Q: What are we starting from?

A: An 80-residue minibinder against the bacterial endolytic peptidoglycan transglycosylase RlpA. Every structure and binding outcome here is computed, not measured in a laboratory.

Q: The target sequence is: MPFARFAALAVLAVALSGCASRGGPPGEGWGTEAPSDSGPAAHEAREIGRGLASWYGEPHHGRRTANGEVFDMNTLTAAHKTLPFGTRVRVENPATGQAVVVRINDRGPFRPGRVIDLSRAAAERIGLVQAGVAPVVLYAAD

The starting binder is: EDEDIEEFIAEPPETREEAYRFLRALMSRAEKQSPEDAEELREIARRLRRAISDSELREAASMLRRFAYDVLGFGEEEAQ

This is the structural model for those sequences.
């Protein structure tokens, strides 16, 4: 529904001066961009996925991840099938109400239904270690 | 086939030829397990085919190794 608040009023004095460079009426771009409408600034980042999360630790600790880093299970990192390396993801565990931000540095998991594989440290932050596998919601983070 | 998988879990493939040998061994096992497992592996195979740089090849090879762990259970002492 295009709210054409295209106040046509501005166009006239400029219609002709439409200038080779100036096309139709300028939108109300300045000052009316929807930043105020999308303004819950908190952590309400766009949801980018949901599914089962698991975690990984000692069998992988000290080995190189898919991006070439040495995996350190004590840092806040995760594996994801497709997100660019370096992407920050907020992982929320609805069962505990806790969340953690991780940096993607690896690829996987490849088990059906699993969308992210957390370092041990990240899993501890959201109470996932005991469960082993639990549903989570992923949000883009800064 | 399993011997190739064990080899490349221990020492990641360094060439396209080795990566394709690893993929072939994994595919043989995945097809015996389920069509869904084989389809997951085909996605990795598409990435391997598109890989041009060393880093793209390393990424695809790492995905093959993770598939061996996650789906086929290689290298896990206490699989869930």
């Amino acid at each position: 529904m295009p709210f054409a608040r295209f106040a046509a009023l501005a166009v006239l004095a400029v219609a002709l001066s439409g200038c080779a460079s100036r096309g139709g009426p300028p939108g109300e771009g300045w000052g009316t961009e929807a930043p105020s409408d999308s303004g819950p600034a908190a952590h309400e980042a766009r949801e980018i996925g949901r599914g089962l999360a698991s975690w990984y630790g000692e069998p992988h600790h000290g080995r190189r991840t898919a991006n070439g880093e040495v995996f350190d299970m004590n840092t806040l990192t995760a594996a994801h099938k497709t997100l660019p390396f370096g992407t920050r993801v907020r992982v929320e565990n609805p069962a505990t109400g806790q969340a953690v931000v991780v940096r993607i540095n690896d690829r996987g998991p490849f088990r059906p239904g699993r969308v992210i594989d957390l370092s041990r440290a990240a899993a501890e932050r959201i109470g996932l270690v005991q469960a082993g596998v639990a549903p989570v919601v992923l949000y883009a983070a800064d | 086939e399993d011997e190739d998988i064990e080899e490349f879990i221990a020492e990641p493939p360094e060439t396209r030829e080795e990566a394709y040998r690893f993929l072939r061994a994994l595919m043989s096992r995945a097809e015996k397990q389920s069509p869904e497992d084989a389809e997951e592996l085909r996605e990795i195979a598409r990435r391997l085919r598109r890989a041009i740089s060393d880093s793209e090849l390393r990424e695809a090879a790492s995905m093959l190794r993770r598939f061996a762990y996650d789906v086929l259970g290689f290298g896990e002492e206490e699989a869930q």

How does it sit?

A: Mainly through its fourth helix. Binder I44, from helix 3, joins M63, R66, F67 and V71 around F110 in a target loop. Salt bridges link binder E40 to target K81, binder E59 to target R107, and binder R66 to target D106 and D117. Each step makes a substitution in the incumbent, the best binder so far, and is compared with it.

Q: Is S62A likely to hurt the interaction?

A: No, predicted binding stays about the same, so the incumbent stands. Alanine rests on target A66 as serine does, suggesting the hydroxyl adds little here. Binder I9 loses a backbone hydrogen bond to target R63 without evident cost.

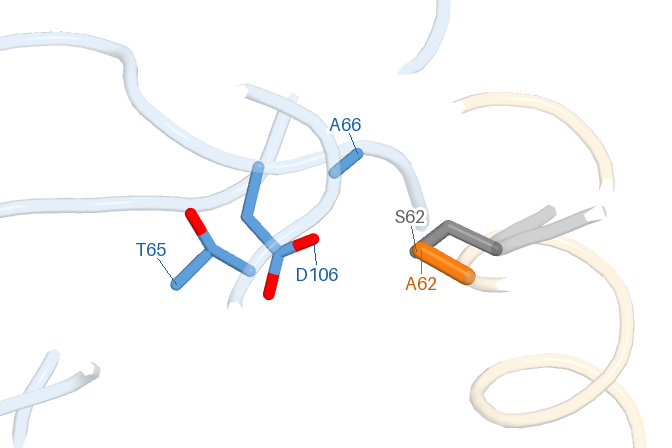
S62A beside target T65, A66 and D106, with the old side chain gray, the new one orange and target residues blue. Dashes in these pictures mark polar contacts in a single prediction; a bond that most other predictions lack is treated as absent in the text.

Q: Would you keep D70P or drop it?

A: Drop it; predicted binding suffers badly. The aspartate lies against target P109 and R111 and hydrogen-bonds with the backbone of target F110. Proline yields no reliable placement of the binder. It lacks both a carboxylate and a backbone NH, and may distort helix 4.

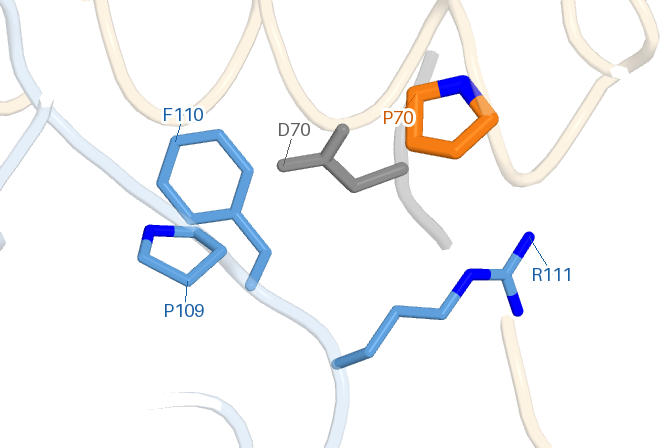
D70P with target P109, F110 and R111.

Q: Characterise the outcome of R65K.

A: Essentially unchanged binding in the model, so arginine stays. It leans on target R63 despite their shared positive charge, whereas lysine only grazes target R64. Lost packing and reduced repulsion may cancel out.

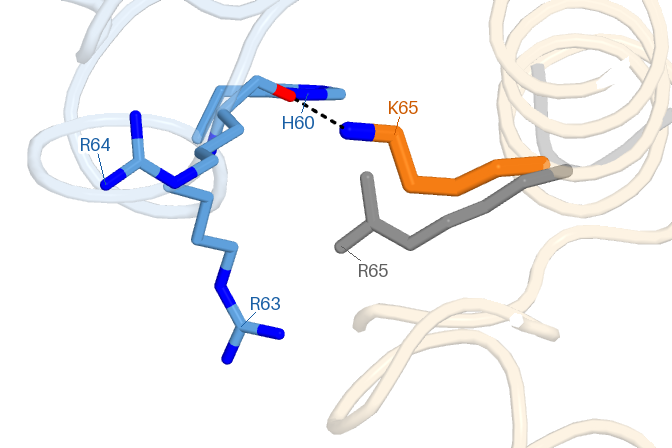
R65K with target H60, R63 and R64.

Q: Is binding lost with E40I?

A: No, it is predicted to be preserved, though without a gain to displace the incumbent. The salt bridge to target K81 gives way to nonpolar contact with target F110, apparently an even trade.

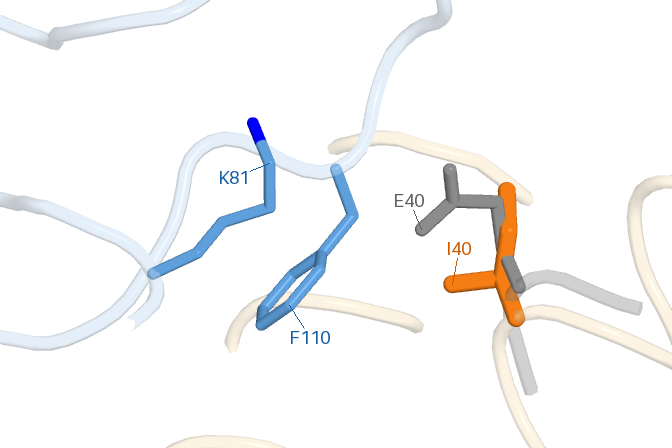
E40I with target K81 and F110.

Q: Is I44R likely to hurt?

A: Yes, the predicted damage is large. Isoleucine belongs to the hydrophobic cluster around target F110, and with arginine the complex cannot be modelled with confidence. A long, charged side chain probably fits that cluster poorly.

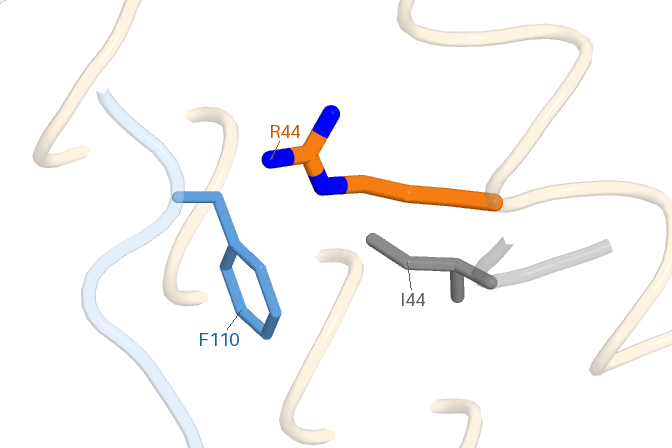
I44R with target F110.

Q: Keep or drop E59L?

A: Drop it; computed binding falls sharply. Glutamate lies against target F85 and R107 and pairs with the arginine's charge. Leucine cannot make that salt bridge, which may be why no dependable binding arrangement emerges.

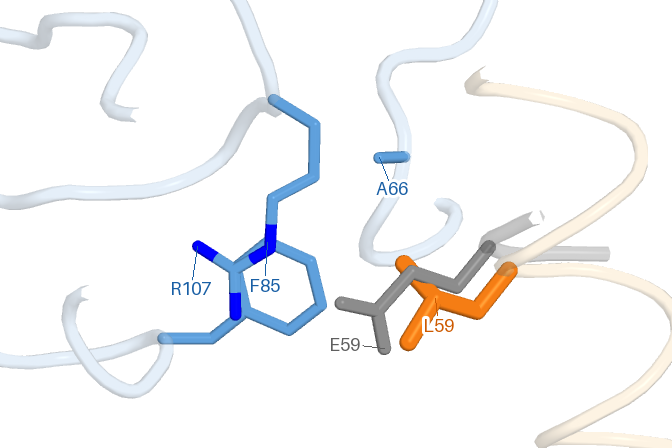
E59L with target A66, F85 and R107.

Q: How would you characterise R66P?

A: Impaired binding, by prediction, and it is discarded. Arginine bridges to target D106 and D117 and touches F110, while the proline variant's position is uncertain. Losing the charge and kinking the helix could both contribute.

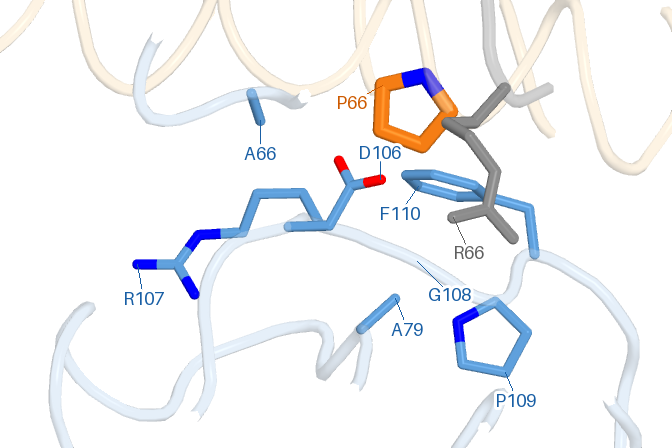
R66P with target A66, A79, D106 and R107 through F110.

Q: Is binding lost with R58H?

A: No, a large gain is predicted, and this becomes the incumbent. Arginine merely brushes target T65, A66 and G68. Histidine settles against target R64 and A66 and hydrogen-bonds to the backbone of T65. Its compact ring seems to put a polar atom where the target backbone can reach it.

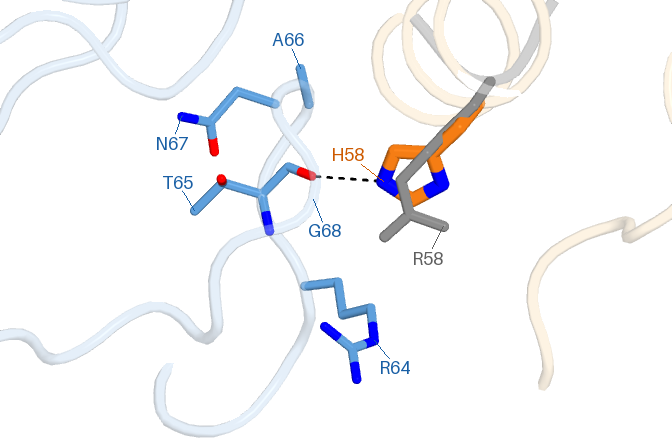
R58H with target R64, T65, A66, N67 and G68.

Q: Is S62Y likely to hurt the interaction?

A: Yes, it is expected to weaken it, so serine stays. Tyrosine extends the contact from target A66 to R64 and T65. Meanwhile binder R65 leaves target R63 and hydrogen-bonds to the backbone of target R64. Touching more residues need not mean a better fit: since alanine is tolerated, the ring may simply be too bulky.

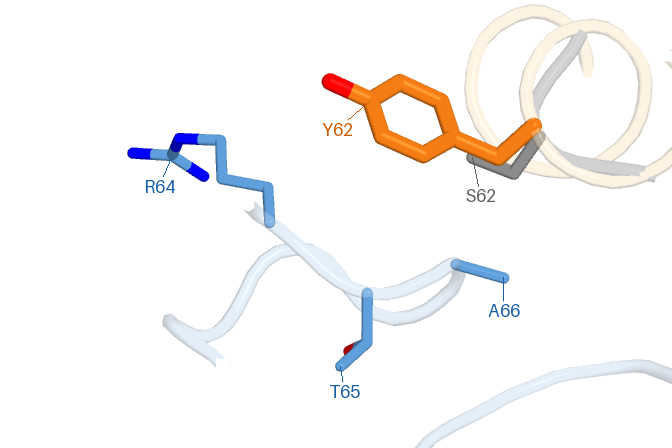
S62Y with target R64, T65 and A66, the old binder laid onto the new pose.

Q: Would you keep R66V?

A: Drop it; modelled binding suffers. Valine retains contact with target F110 but gives up the salt bridges to D106 and D117 and the incumbent's hydrogen bond to the R107 backbone. The binder shifts, parting its R65 from target R63 and its F67 from target F110. The positive charge appears to help hold the helix in place.

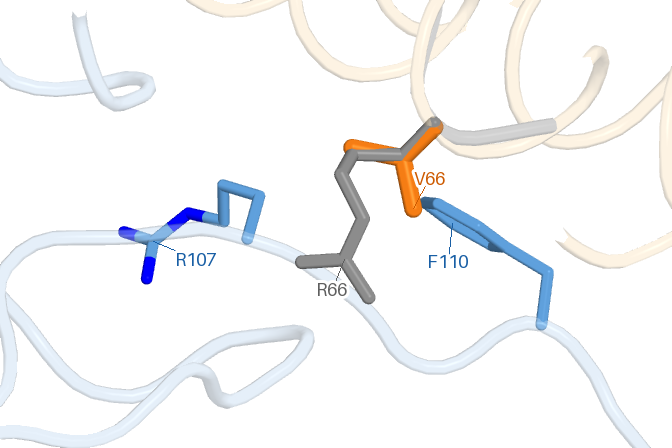
R66V with target R107 and F110, the old binder laid onto the new pose.

Q: Characterise E40L.

A: Weaker predicted binding, so it is not carried forward. In this incumbent, glutamate both pairs with target K81 and rests on target F110. Leucine scarcely reaches F110, and binder F67 loses that ring too. Isoleucine gives up the same salt bridge harmlessly, so the difference may lie in leucine's poorer packing, although the two are tested on different incumbents.

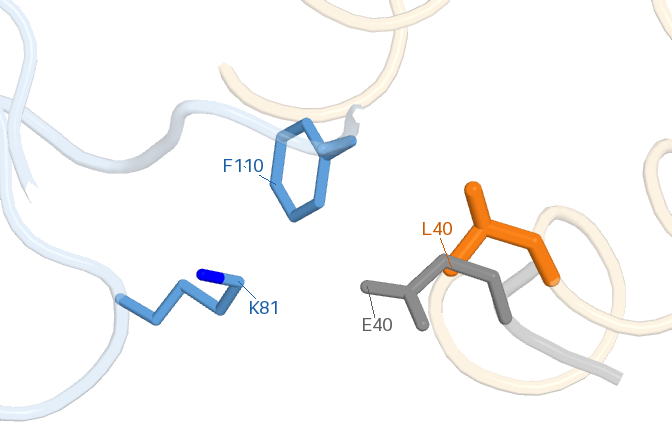
E40L with target K81 and F110.

Q: Is binding lost with E59I?

A: Yes, it declines in the prediction, and glutamate stays. Isoleucine holds on to target F85 but not R107, and binder R66 loses its hydrogen bond to the R107 backbone. As with leucine, a hydrocarbon side chain seems unable to stand in for the acid.

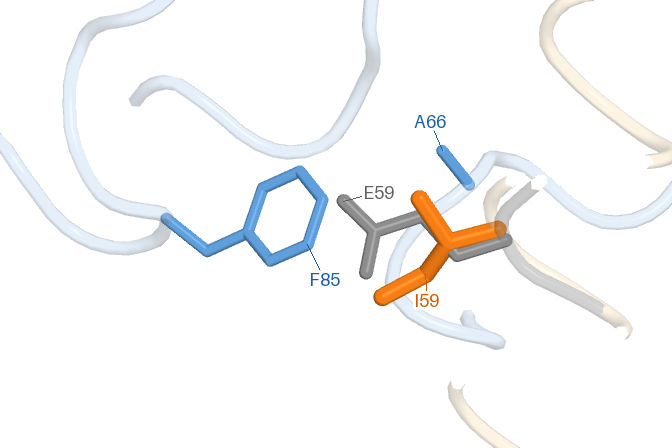
E59I with target A66 and F85, the old binder laid onto the new pose.

Q: Is H58T likely to do harm?

A: Yes, binding is predicted to weaken, so histidine remains. Threonine only skims target T65, A66 and G68, without histidine's packing or its hydrogen bond to the T65 backbone. Binder F67 also comes off target F110. Threonine is polar, but probably too short.

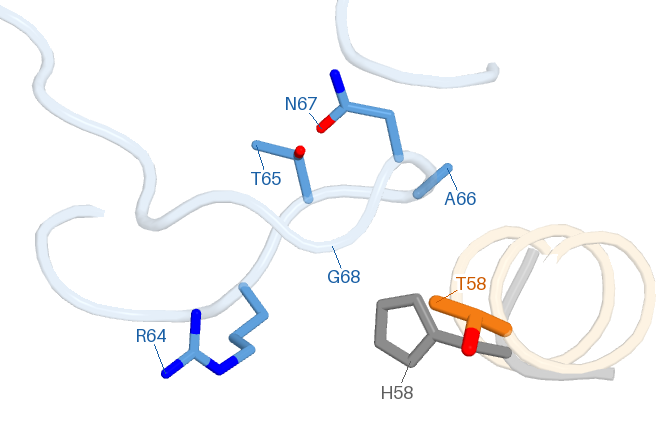
H58T with target R64, T65, A66, N67 and G68.

Q: Keep or drop R66L?

A: Drop it; the computed loss is severe, and no trustworthy placement is found. Leucine has nothing to offer target D106, D117 or the R107 backbone, which strengthens the case that this position needs a charge.

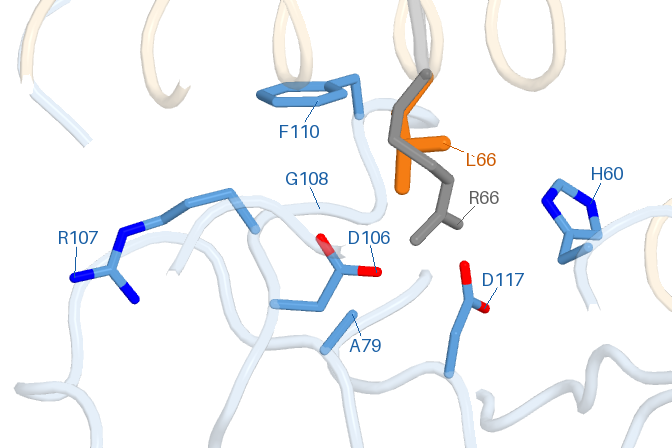
R66L with target H60, A79, D106, R107, G108, F110 and D117.

Q: Characterise the outcome of R66K.

A: Improved binding is predicted, and it joins R58H in the incumbent. Lysine keeps the salt bridge to target D117 and the contact with F110, and also meets target Y56. Binder S62 gains a hydrogen bond to the backbone of target A66. Arginine's links to target D106 and the R107 backbone disappear, so they seem dispensable when a slimmer cation still reaches D117.

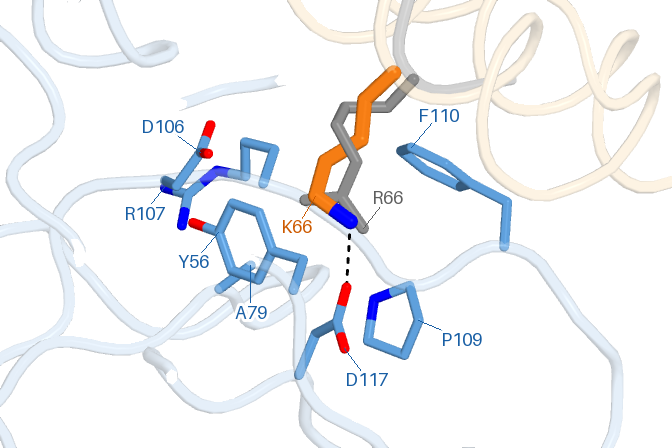
R66K with target Y56, A79, D106, R107, P109, F110 and D117.

Q: Is binding lost with H58K?

A: Yes, it drops steeply in the model, so the substitution is rejected. Histidine's hold on target R64, T65 and A66 goes, and lysine finds no lasting partner. Like the original arginine, it is flexible and positive, plausibly a poor match beside target R64.

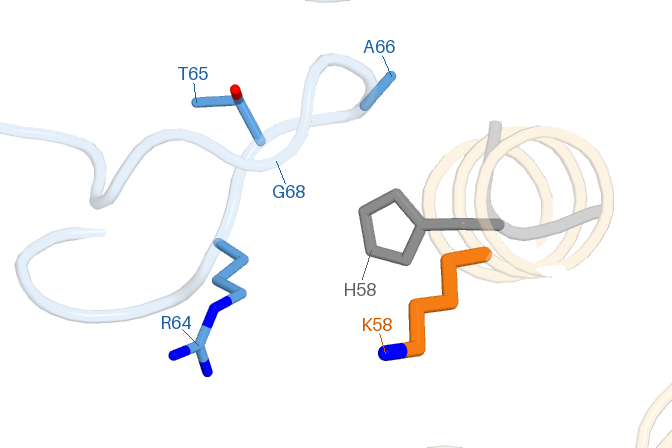
H58K with target R64, T65, A66 and G68.

Q: Is Y69M likely to hurt the interaction?

A: No, it is predicted to help greatly, making a new incumbent. Tyrosine rests on target H60 alone, whereas methionine lies across P59, H60 and R63. Its flexible chain may let the neighbours settle closer: binder R65 gains a hydrogen bond to the target R64 backbone, binder K66 meets target R107, and binder D70 hydrogen-bonds to target H60.

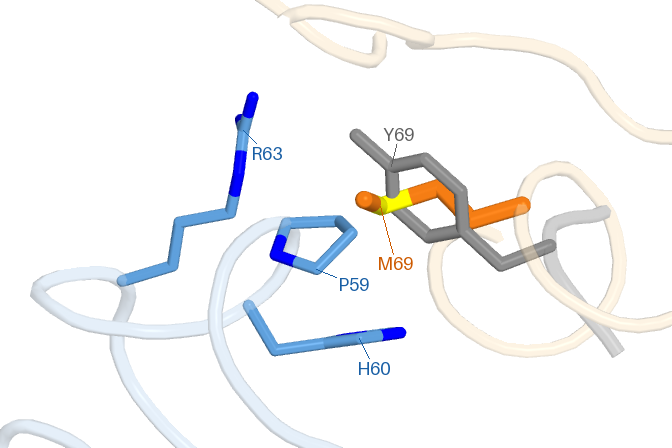
Y69M with target P59, H60 and R63.

Q: On this incumbent, would you keep E59L or drop it?

A: Drop it; predicted binding again suffers heavily. Leucine touches target F85 but loses both the packing and the salt bridge with R107, and binder H58 slips off target A66. The gains elsewhere apparently cannot make up for the missing acid.

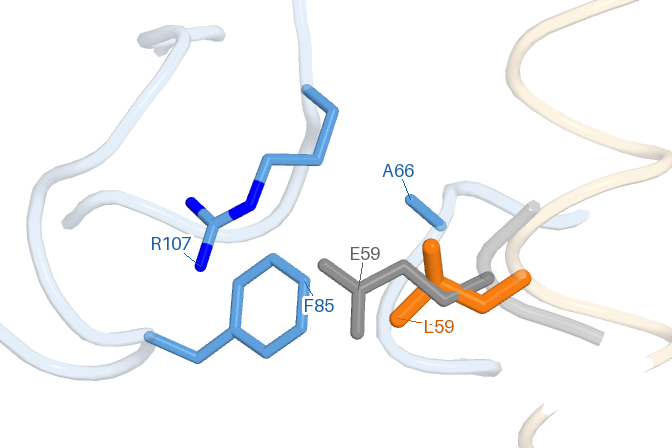
E59L on the updated binder, with target A66, F85 and R107.

Q: Which design comes out best overall?

A: The one carrying R58H+R66K+Y69M. It is predicted to bind far better than the start, with a confidently modelled interface.

Its sequence is: EDEDIEEFIAEPPETREEAYRFLRALMSRAEKQSPEDAEELREIARRLRRAISDSELHEAASMLRKFAMDVLGFGEEEAQ

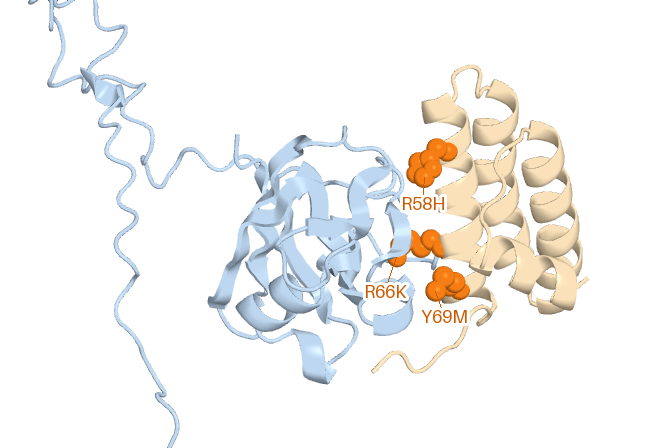
The whole final complex, with the target pale blue, the binder pale orange and the side chains that differ from the start as orange spheres.

Q: What does this target want from a binder?

A: The predictions favor a hydrophobic cluster around target F110, supplied by binder I44, M63, F67 and V71, though of these only I44 is tested. Beside it they favor matched charges: glutamate at binder 59 for target R107, and a cation at binder 66, preferably lysine, for target D117. Histidine suits binder 58, where it reaches the target T65 backbone, and methionine suits binder 69, across target P59, H60 and R63. Binder 62 does best small, 65 accepts arginine or lysine, and 40 tolerates isoleucine in place of glutamate on the starting design.

They disfavor proline at binder 66 or 70, nonpolar replacements at 59 or 66, arginine at 44, tyrosine at 62, leucine at 40, and threonine or a long cation at 58.